Design review of an antibody Fv against a LysR family regulator

The site on this target, a LysR family transcriptional regulator from Hyphomicrobiales, mixes hydrophobic side chains with acidic and other polar ones, spread over helices and loops. The chemical problem is to cover nonpolar surface without leaving a charge or a backbone group buried and unpaired.

Target sequence: MDAEALNTFLTVYRQRGFSNAARVLNRTQPAISHRISLLEQELGIPLFERMSTGIALSQAGRVLLPYP

Starting Fv: VH: QVQLVQSGGGLVKPGGSLRLSCAASGFTLSNNYMSWIRQAPGKGLEWVSDIRPRGGYTEYADFVKGRLTISRDNVKNSMYLHMNSLRVEDTAVYYCARRWFGYNVWGQGTLVTVSA VL: EIVMTQSPGTLSLSPGETATLSCRASQMITGILVAWYQQRRGQAPRLLIYGASRRHTDTPDRFRGSGSGTDFILTISRLEPEDFAVYYCQYLRAGSSTFGQGTKLEIK

Predicted complex (target, then binder):
Amino acid sequence: MDAEALNTFLTVYRQRGFSNAARVLNRTQPAISHRISLLEQELGIPLFERMSTGIALSQAGRVLLPYP
Amino acid sequence: QVQLVQSGGGLVKPGGSLRLSCAASGFTLSNNYMSWIRQAPGKGLEWVSDIRPRGGYTEYADFVKGRLTISRDNVKNSMYLHMNSLRVEDTAVYYCARRWFGYNVWGQGTLVTVSA
Amino acid sequence: EIVMTQSPGTLSLSPGETATLSCRASQMITGILVAWYQQRRGQAPRLLIYGASRRHTDTPDRFRGSGSGTDFILTISRLEPEDFAVYYCQYLRAGSSTFGQGTKLEIK
């Protein structure tokens, strides 16, 4: 896992969605979704939970949030 | 309360078969990345196999390929290690464990002894 | 393939002292996937540290993890009798997980 993968994750969280993150990062939504999927496969854990009203961080996603 | 309770194991001759069981309580096993890890007597920890959440993709260490199979039963909230063509060097305590950013839940271990 | 090499193999100390356990990766790795375990005689391992430096639940604050890149350290301050055990570092990788060979911390 590298800094770009972490930045993609943080952008999805901060922008509250894959489409918004794709816009900010100047990438397609499928490319962002694929990169998050690869990160989740490397960790073996989901980082986001799908809700009827949007997405939220999983417990594992909270571990990846920046700390000082 | 989160725990993993193991059963199975025992003494078998080379070429024999066993099935190890690992029952989860306090969490849904199929939503978690689960592993088998072994430890030969007096030796260190050695990863054996994984089963991933939901889709159930499995991976195996090279030294067990073709002989050991991990599986999962979602109704019983359990996973299994099917062991075939056992060799003396497979003698170890086998642990099931839940993987997070480390193995945060471990079973109590099950001894498998392969001896002529 | 990434190899985790622990040193020393055995560390002999007295209660009250500070233990420094080293773990070296064969190449640069991310600390978020580095964990440390304690195994007391006759017991299953237990998670102490994850993410290289974060203490797992119920890990006493005298256990501190640090390091990045290829070099990771577990420091145990003010050793208690129950701390004399074997310690493993680990790099977690999807499809493969690599343990170090262990450091035995024994009473002098």

Every structure and outcome here is a computed prediction about the interface, and none is measured. HC and LC mark the binder's heavy and light chains, each numbered sequentially, not by an antibody scheme. Residues without either mark belong to the target. Each trial is compared with the parent, the best design up to that point. The starting Fv has no reliable predicted pose.

In trial 1, LC R54N is predicted to weaken binding. It replaces a long cationic side chain in CDR-L2 with a short neutral amide. Neither design docks convincingly, so contacts cannot explain the difference. The parent stays.

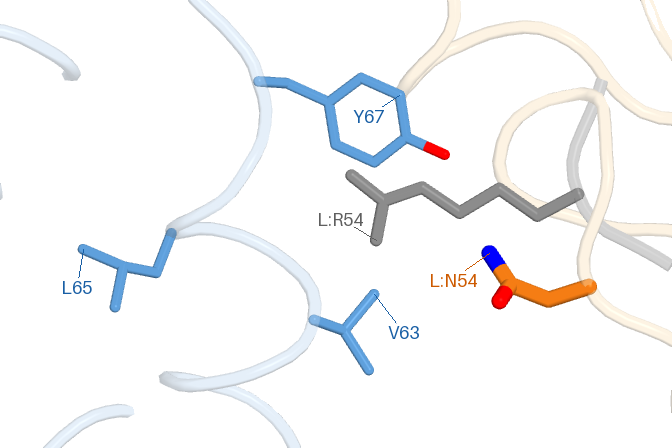
LC R54N near target Val63, Leu65 and Tyr67, with the old side chain in gray, the new one in orange and target residues in blue. Here and below, any dashes link polar atoms that lie close in one sampled model; a bond that most other predictions lack is treated as absent in the text.

Should HC F101L and LC R54N be made together, as in trial 2, recognition of the target is expected to deteriorate. The added substitution trades an aromatic ring in CDR-H3 for a smaller aliphatic group. The pose remains uncertain, so little can be said about leucine itself, and both are dropped.

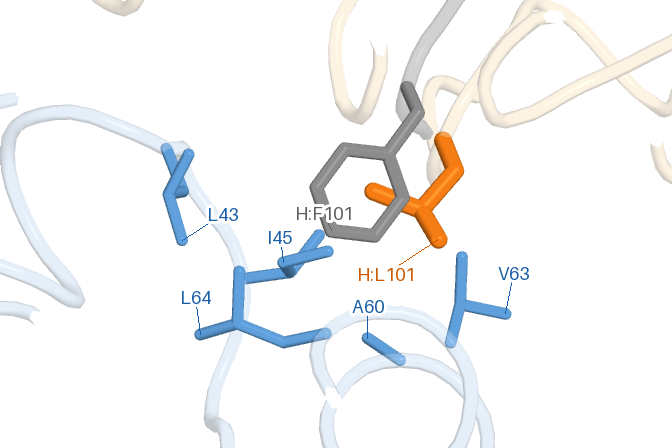
HC F101L with target Leu43, Ile45, Ala60, Val63 and Leu64.

Trial 3 pairs HC Y33E with LC R54N, which seems unfavorable to predicted binding. An acid in CDR-H1 might sit poorly against a site with acids of its own, but there is no dependable pose to support that idea. The starting Fv remains the parent.

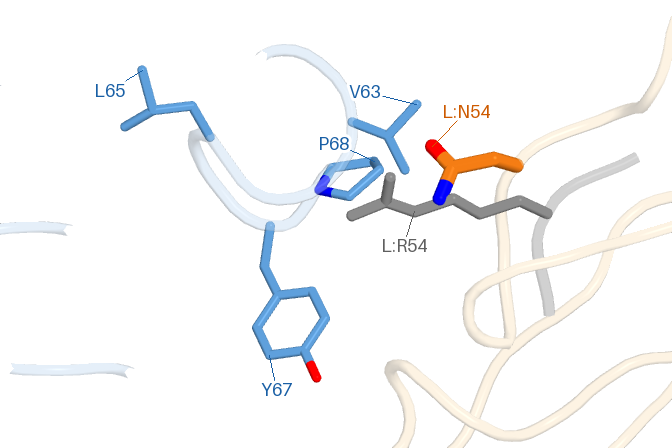
LC R54N with target Val63, Leu65, Tyr67 and Pro68.

As for LC L92A in trial 4, the binder is predicted to bind better. A credible pose now appears, although LC Ala92 in CDR-L3 only grazes Leu43. Its own contact hardly explains the gain; perhaps the smaller side chain lets the surrounding loops settle. This becomes the parent.

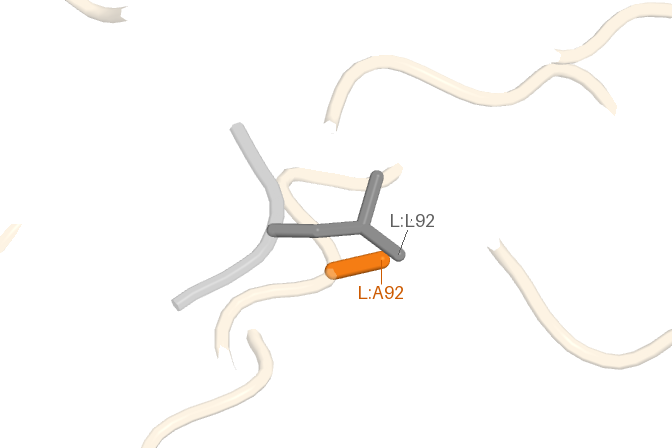
LC L92A, with no target residue near enough to be drawn.

In trial 5, the screen predicts that LC R54V strengthens binding. In the parent, LC Arg54 lies against Val63 and hydrogen bonds to its backbone, whereas valine makes no lasting target contact. Elsewhere, LC Gly31 and LC Ile32 gain backbone hydrogen bonds to Tyr67, LC Ile32 rests against that residue, and HC Phe101 loses Leu43. The benefit is probably indirect, with CDR-L1 better able to reach Tyr67. Shortening alone is not an adequate explanation, since asparagine did not help the starting Fv. Valine is carried forward.

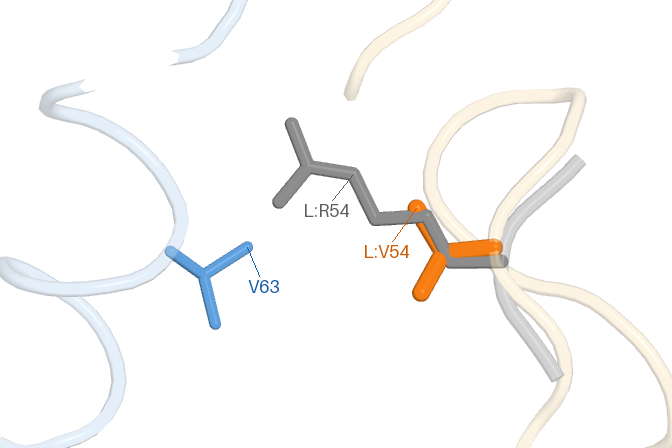
LC R54V beside target Val63.

Should LC R93T be made, as in trial 6, predicted recognition deteriorates sharply. LC Arg93 in CDR-L3 lies along Glu42 and forms a salt bridge with it. Threonine has neither the charge nor the reach, and the variant has no reliable pose. This single substitution suggests that the ion pair is an anchor, and arginine stays.

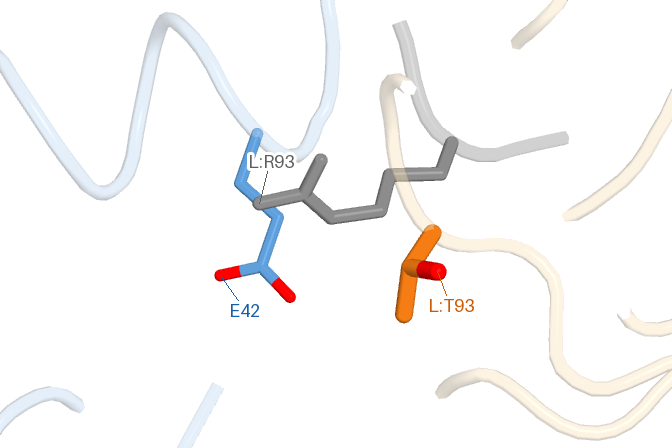
LC R93T beside target Glu42.

Trial 7 combines HC Y33R, HC R52K and LC Y50G, which seem strongly unfavorable to predicted binding. In the parent, HC Tyr33 covers Gly44, HC Arg52 in CDR-H2 meets Gln41, and the framework residue LC Tyr50 leans on Val63. The variant no longer docks with confidence. Removing two aromatic rings plausibly costs packing, but the blame cannot be divided, and all three are rejected.

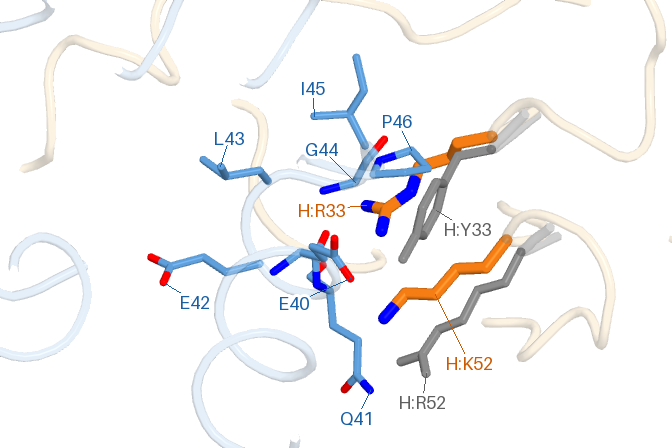
HC Y33R and HC R52K, overlaid on the parent's pose, with the target stretch from Glu40 to Pro46.

As for HC R99T, HC W100Y and LC I32W in trial 8, the binder is predicted to bind far worse. In the parent's CDR-H3, HC Arg99 hydrogen bonds to the backbone of Leu43 and Gly44, while HC Trp100 spans Ile45, Gln59, Ala60 and Val63. LC Ile32 holds Tyr67. Threonine shortens the reach, tyrosine offers a smaller ring and tryptophan adds bulk, any of which could explain why the pose becomes unreliable. The parent stays.

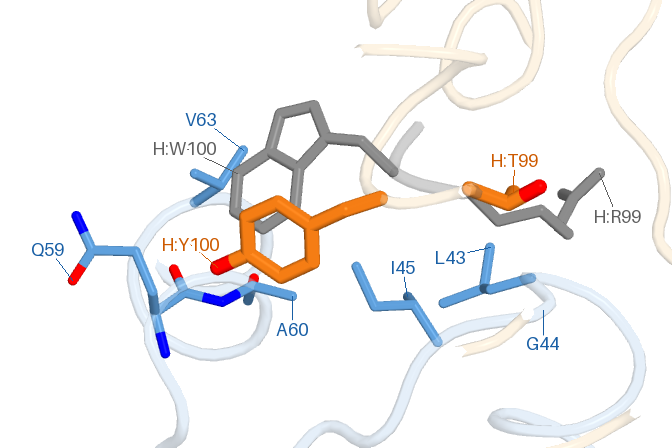
HC W100Y and HC R99T, overlaid on the parent's pose, with target Leu43, Gly44, Ile45, Gln59, Ala60 and Val63.

In trial 9, LC T30R with LC V54L is predicted to strengthen binding. LC Arg30 in CDR-L1 keeps threonine's contact with Met1 and adds a hydrogen bond to its backbone. LC Leu54 reaches Tyr67, where valine had no steady partner. HC Tyr33 also gains a hydrogen bond to the Glu40 backbone, and HC Phe101 returns to Leu43. Both longer side chains appear to bridge a gap, though their shares cannot be separated. Both enter the parent.

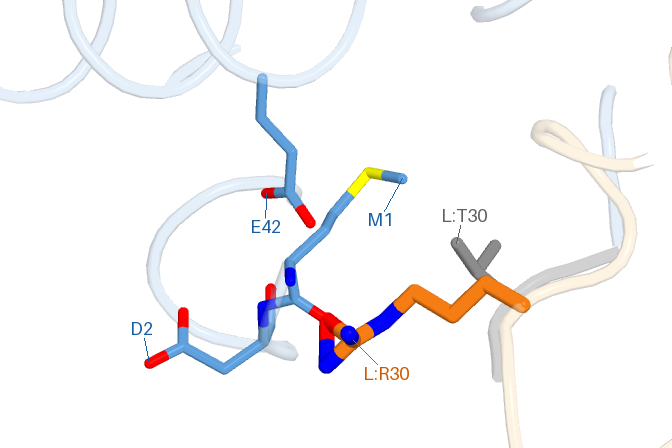
LC T30R with target Met1, Asp2 and Glu42.

Should HC Y33L and LC R93T be made, as in trial 10, recognition is expected to deteriorate. HC Tyr33 covers Gly44, Ile45 and Pro46 and bonds to the Glu40 backbone; leucine keeps only Gly44. LC Thr93 merely brushes Glu42, without the salt bridge. HC Arg99 also loses Gly44, and HC Phe101 loses Leu43. Since LC R93T was harmful alone, this result does not establish a separate cost for leucine. Neither is kept.

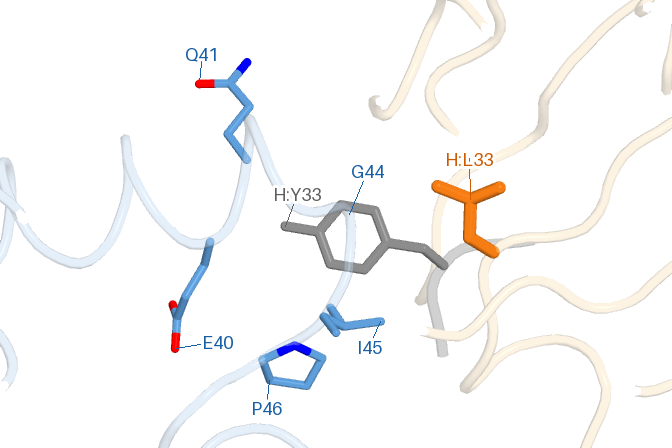
HC Y33L with target Glu40, Gln41, Gly44, Ile45 and Pro46.

Trial 11 brings HC R52D and HC P53L into CDR-H2, and the pair seems favorable to predicted binding. Aspartate gives up arginine's hydrogen bond and packing with Gln41, finding no stable replacement. Leucine settles against Pro46, which proline scarcely reached, and HC Tyr57 now meets Gln41. The better nonpolar fit may outweigh the losses, which include the HC Tyr33 bond to Glu40 and the HC Phe101 contact with Leu43. The two are carried forward together, with neither tested alone.

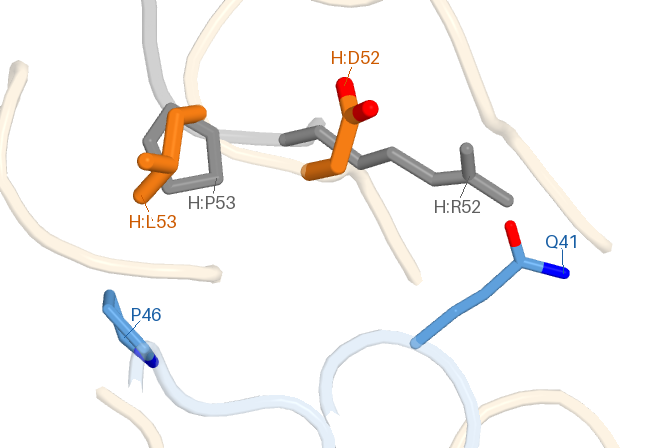
HC P53L and HC R52D with target Gln41 and Pro46.

As for HC Y57L, HC R99H and LC I32W in trial 12, the binder is predicted to bind much worse. HC Leu57 largely gives up tyrosine's contact with Gln41. HC His99 keeps the backbone hydrogen bond to Gly44 but not to Leu43. LC Trp32 contacts Met1, Val63 and Leu64, but abandons both the packing and the backbone bond with Tyr67, while LC Leu33 loses Leu43. The large ring may displace CDR-L1, although it is not isolated here. The set is rejected.

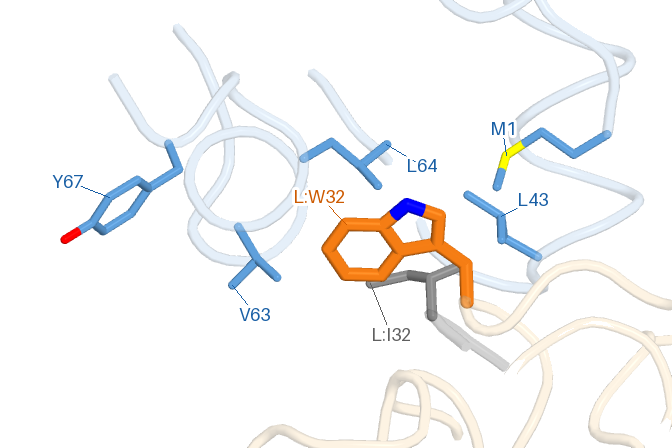
LC I32W with target Met1, Leu43, Val63, Leu64 and Tyr67.

In trial 13, the screen predicts that LC G51D greatly weakens binding. LC Gly51 in CDR-L2 makes a backbone hydrogen bond to Tyr67, and with aspartate no trustworthy pose remains. That close approach probably leaves little room for a side chain, especially a charged one that must shed water. Glycine stays.

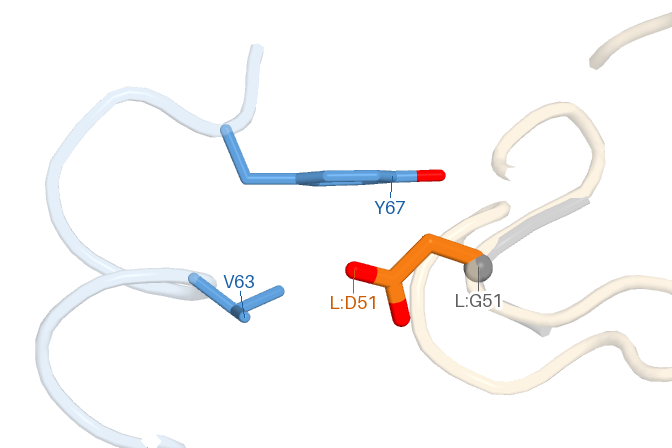
LC G51D, overlaid on the parent's pose, with target Val63 and Tyr67.

Should HC N32Y, HC W100F and LC A92L be made, as in trial 14, predicted recognition deteriorates markedly. HC position 32 in CDR-H1 has no steady contact before or after. HC Phe100 meets Gln59, Ala60 and Val63, just as tryptophan does, and LC Leu92 loses alanine's faint touch on Leu43. These contacts do not explain so large a drop. Reversing the helpful substitution of trial 4 is a reasonable suspect, and the parent stays.

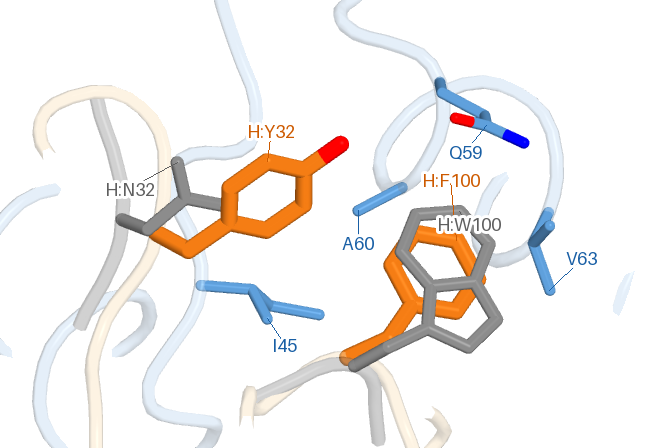
HC W100F and HC N32Y with target Ile45, Gln59, Ala60 and Val63.

Trial 15 combines HC Y57R, HC R99H and LC L33F, which seem favorable to predicted binding. HC Arg57 keeps the packing on Gln41 and adds a hydrogen bond. HC His99 again holds Gly44 while losing the Leu43 backbone bond. LC Phe33 in CDR-L1 extends leucine's contact with Leu43 to Met1 and Glu42. HC Phe101 regains Leu43, and LC Ile32 picks up Met1 and Leu43, suggesting a better filled hydrophobic patch. Histidine also appeared in trial 12, so it is tolerated here but not shown to help. All three enter the parent.

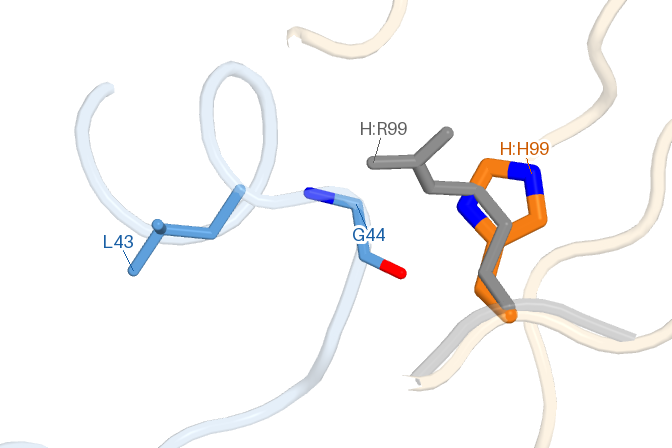
HC R99H with target Leu43 and Gly44.

As for LC A94L in trial 16, the binder is predicted to bind worse. This CDR-L3 position keeps its backbone-to-backbone hydrogen bond with Glu42, and leucine adds contact with Gln41 and Gly44. HC His99 even gains a bond to the Leu43 backbone. However, HC Arg57 no longer lies against Gln41, and HC Phe101 loses Leu43. The extra bulk apparently disturbs more valuable packing, so alanine stays.

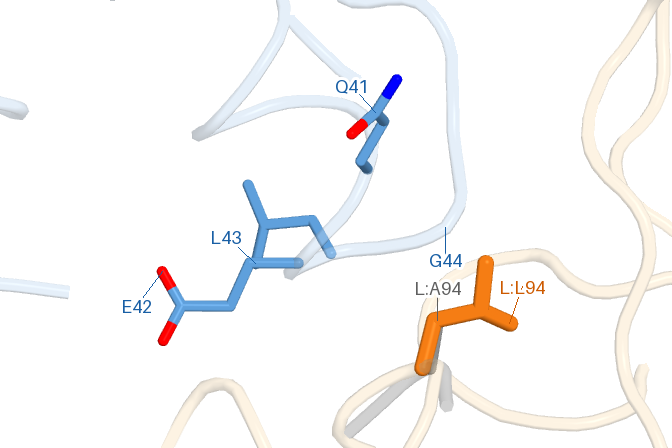
LC A94L with target Gln41, Glu42, Leu43 and Gly44.

In trial 17, HC L53Q with HC F101K is predicted to weaken binding severely. In the parent, HC Leu53 rests on Pro46, and HC Phe101 sits among Leu43, Ala60 and Val63. The variant has no dependable pose. Placing an amide and a charge against these nonpolar surfaces probably costs desolvation with little return, though either could dominate. Both are rejected.

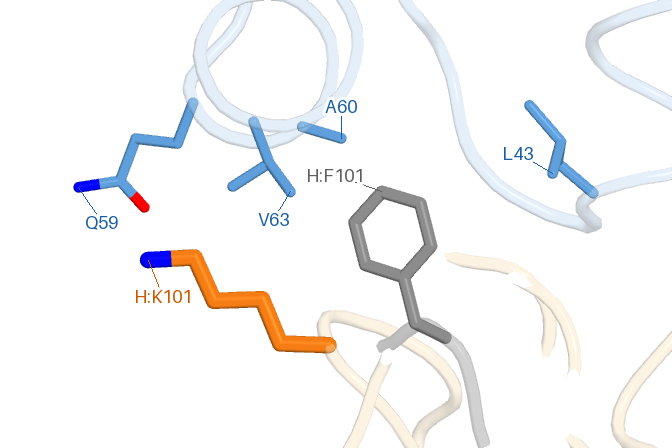
HC F101K, overlaid on the parent's pose, with target Leu43, Gln59, Ala60 and Val63.

The best design overall comes from trial 15. It carries HC R52D, P53L, Y57R and R99H, with LC T30R, L33F, R54L and L92A. It has a confidently modelled interface and is predicted to bind far better than the starting Fv.

Final Fv: VH: QVQLVQSGGGLVKPGGSLRLSCAASGFTLSNNYMSWIRQAPGKGLEWVSDIDLRGGRTEYADFVKGRLTISRDNVKNSMYLHMNSLRVEDTAVYYCARHWFGYNVWGQGTLVTVSA VL: EIVMTQSPGTLSLSPGETATLSCRASQMIRGIFVAWYQQRRGQAPRLLIYGASLRHTDTPDRFRGSGSGTDFILTISRLEPEDFAVYYCQYARAGSSTFGQGTKLEIK

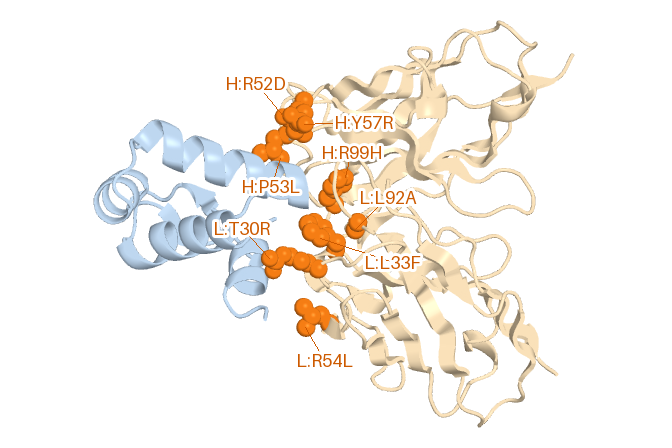
The whole final complex, with the target in pale blue, the binder in pale orange and side chains that differ from the start as orange spheres.

For this target, the predictions favor a hydrophobic center, with aromatic HC Trp100, HC Phe101 and LC Phe33 sharing the surface formed by Met1, Leu43, Ile45, Ala60 and Val63. HC Tyr33 and HC Leu53 add flat and aliphatic cover over the Gly44 to Pro46 loop. Around that center they favor long hydrogen bond donors: LC Arg93 for the Glu42 salt bridge, HC Arg57 for Gln41 and LC Arg30 for the Met1 backbone, with histidine or arginine at HC 99 for the Gly44 backbone. Tyr67 is best served by the backbones of LC Gly31, LC Ile32 and LC Gly51, with aliphatic packing from LC Ile32 and LC Leu54.

The clearest predicted preferences, from single substitutions, are to keep arginine at LC 93, glycine at LC 51 and alanine at LC 92 and LC 94, and to choose an aliphatic residue over arginine at LC 54. On weaker evidence from combined substitutions, the predictions disfavor tryptophan at LC 32, smaller rings at HC 100, loss of the ring at HC 33, and polar or charged groups at HC 53 and HC 101.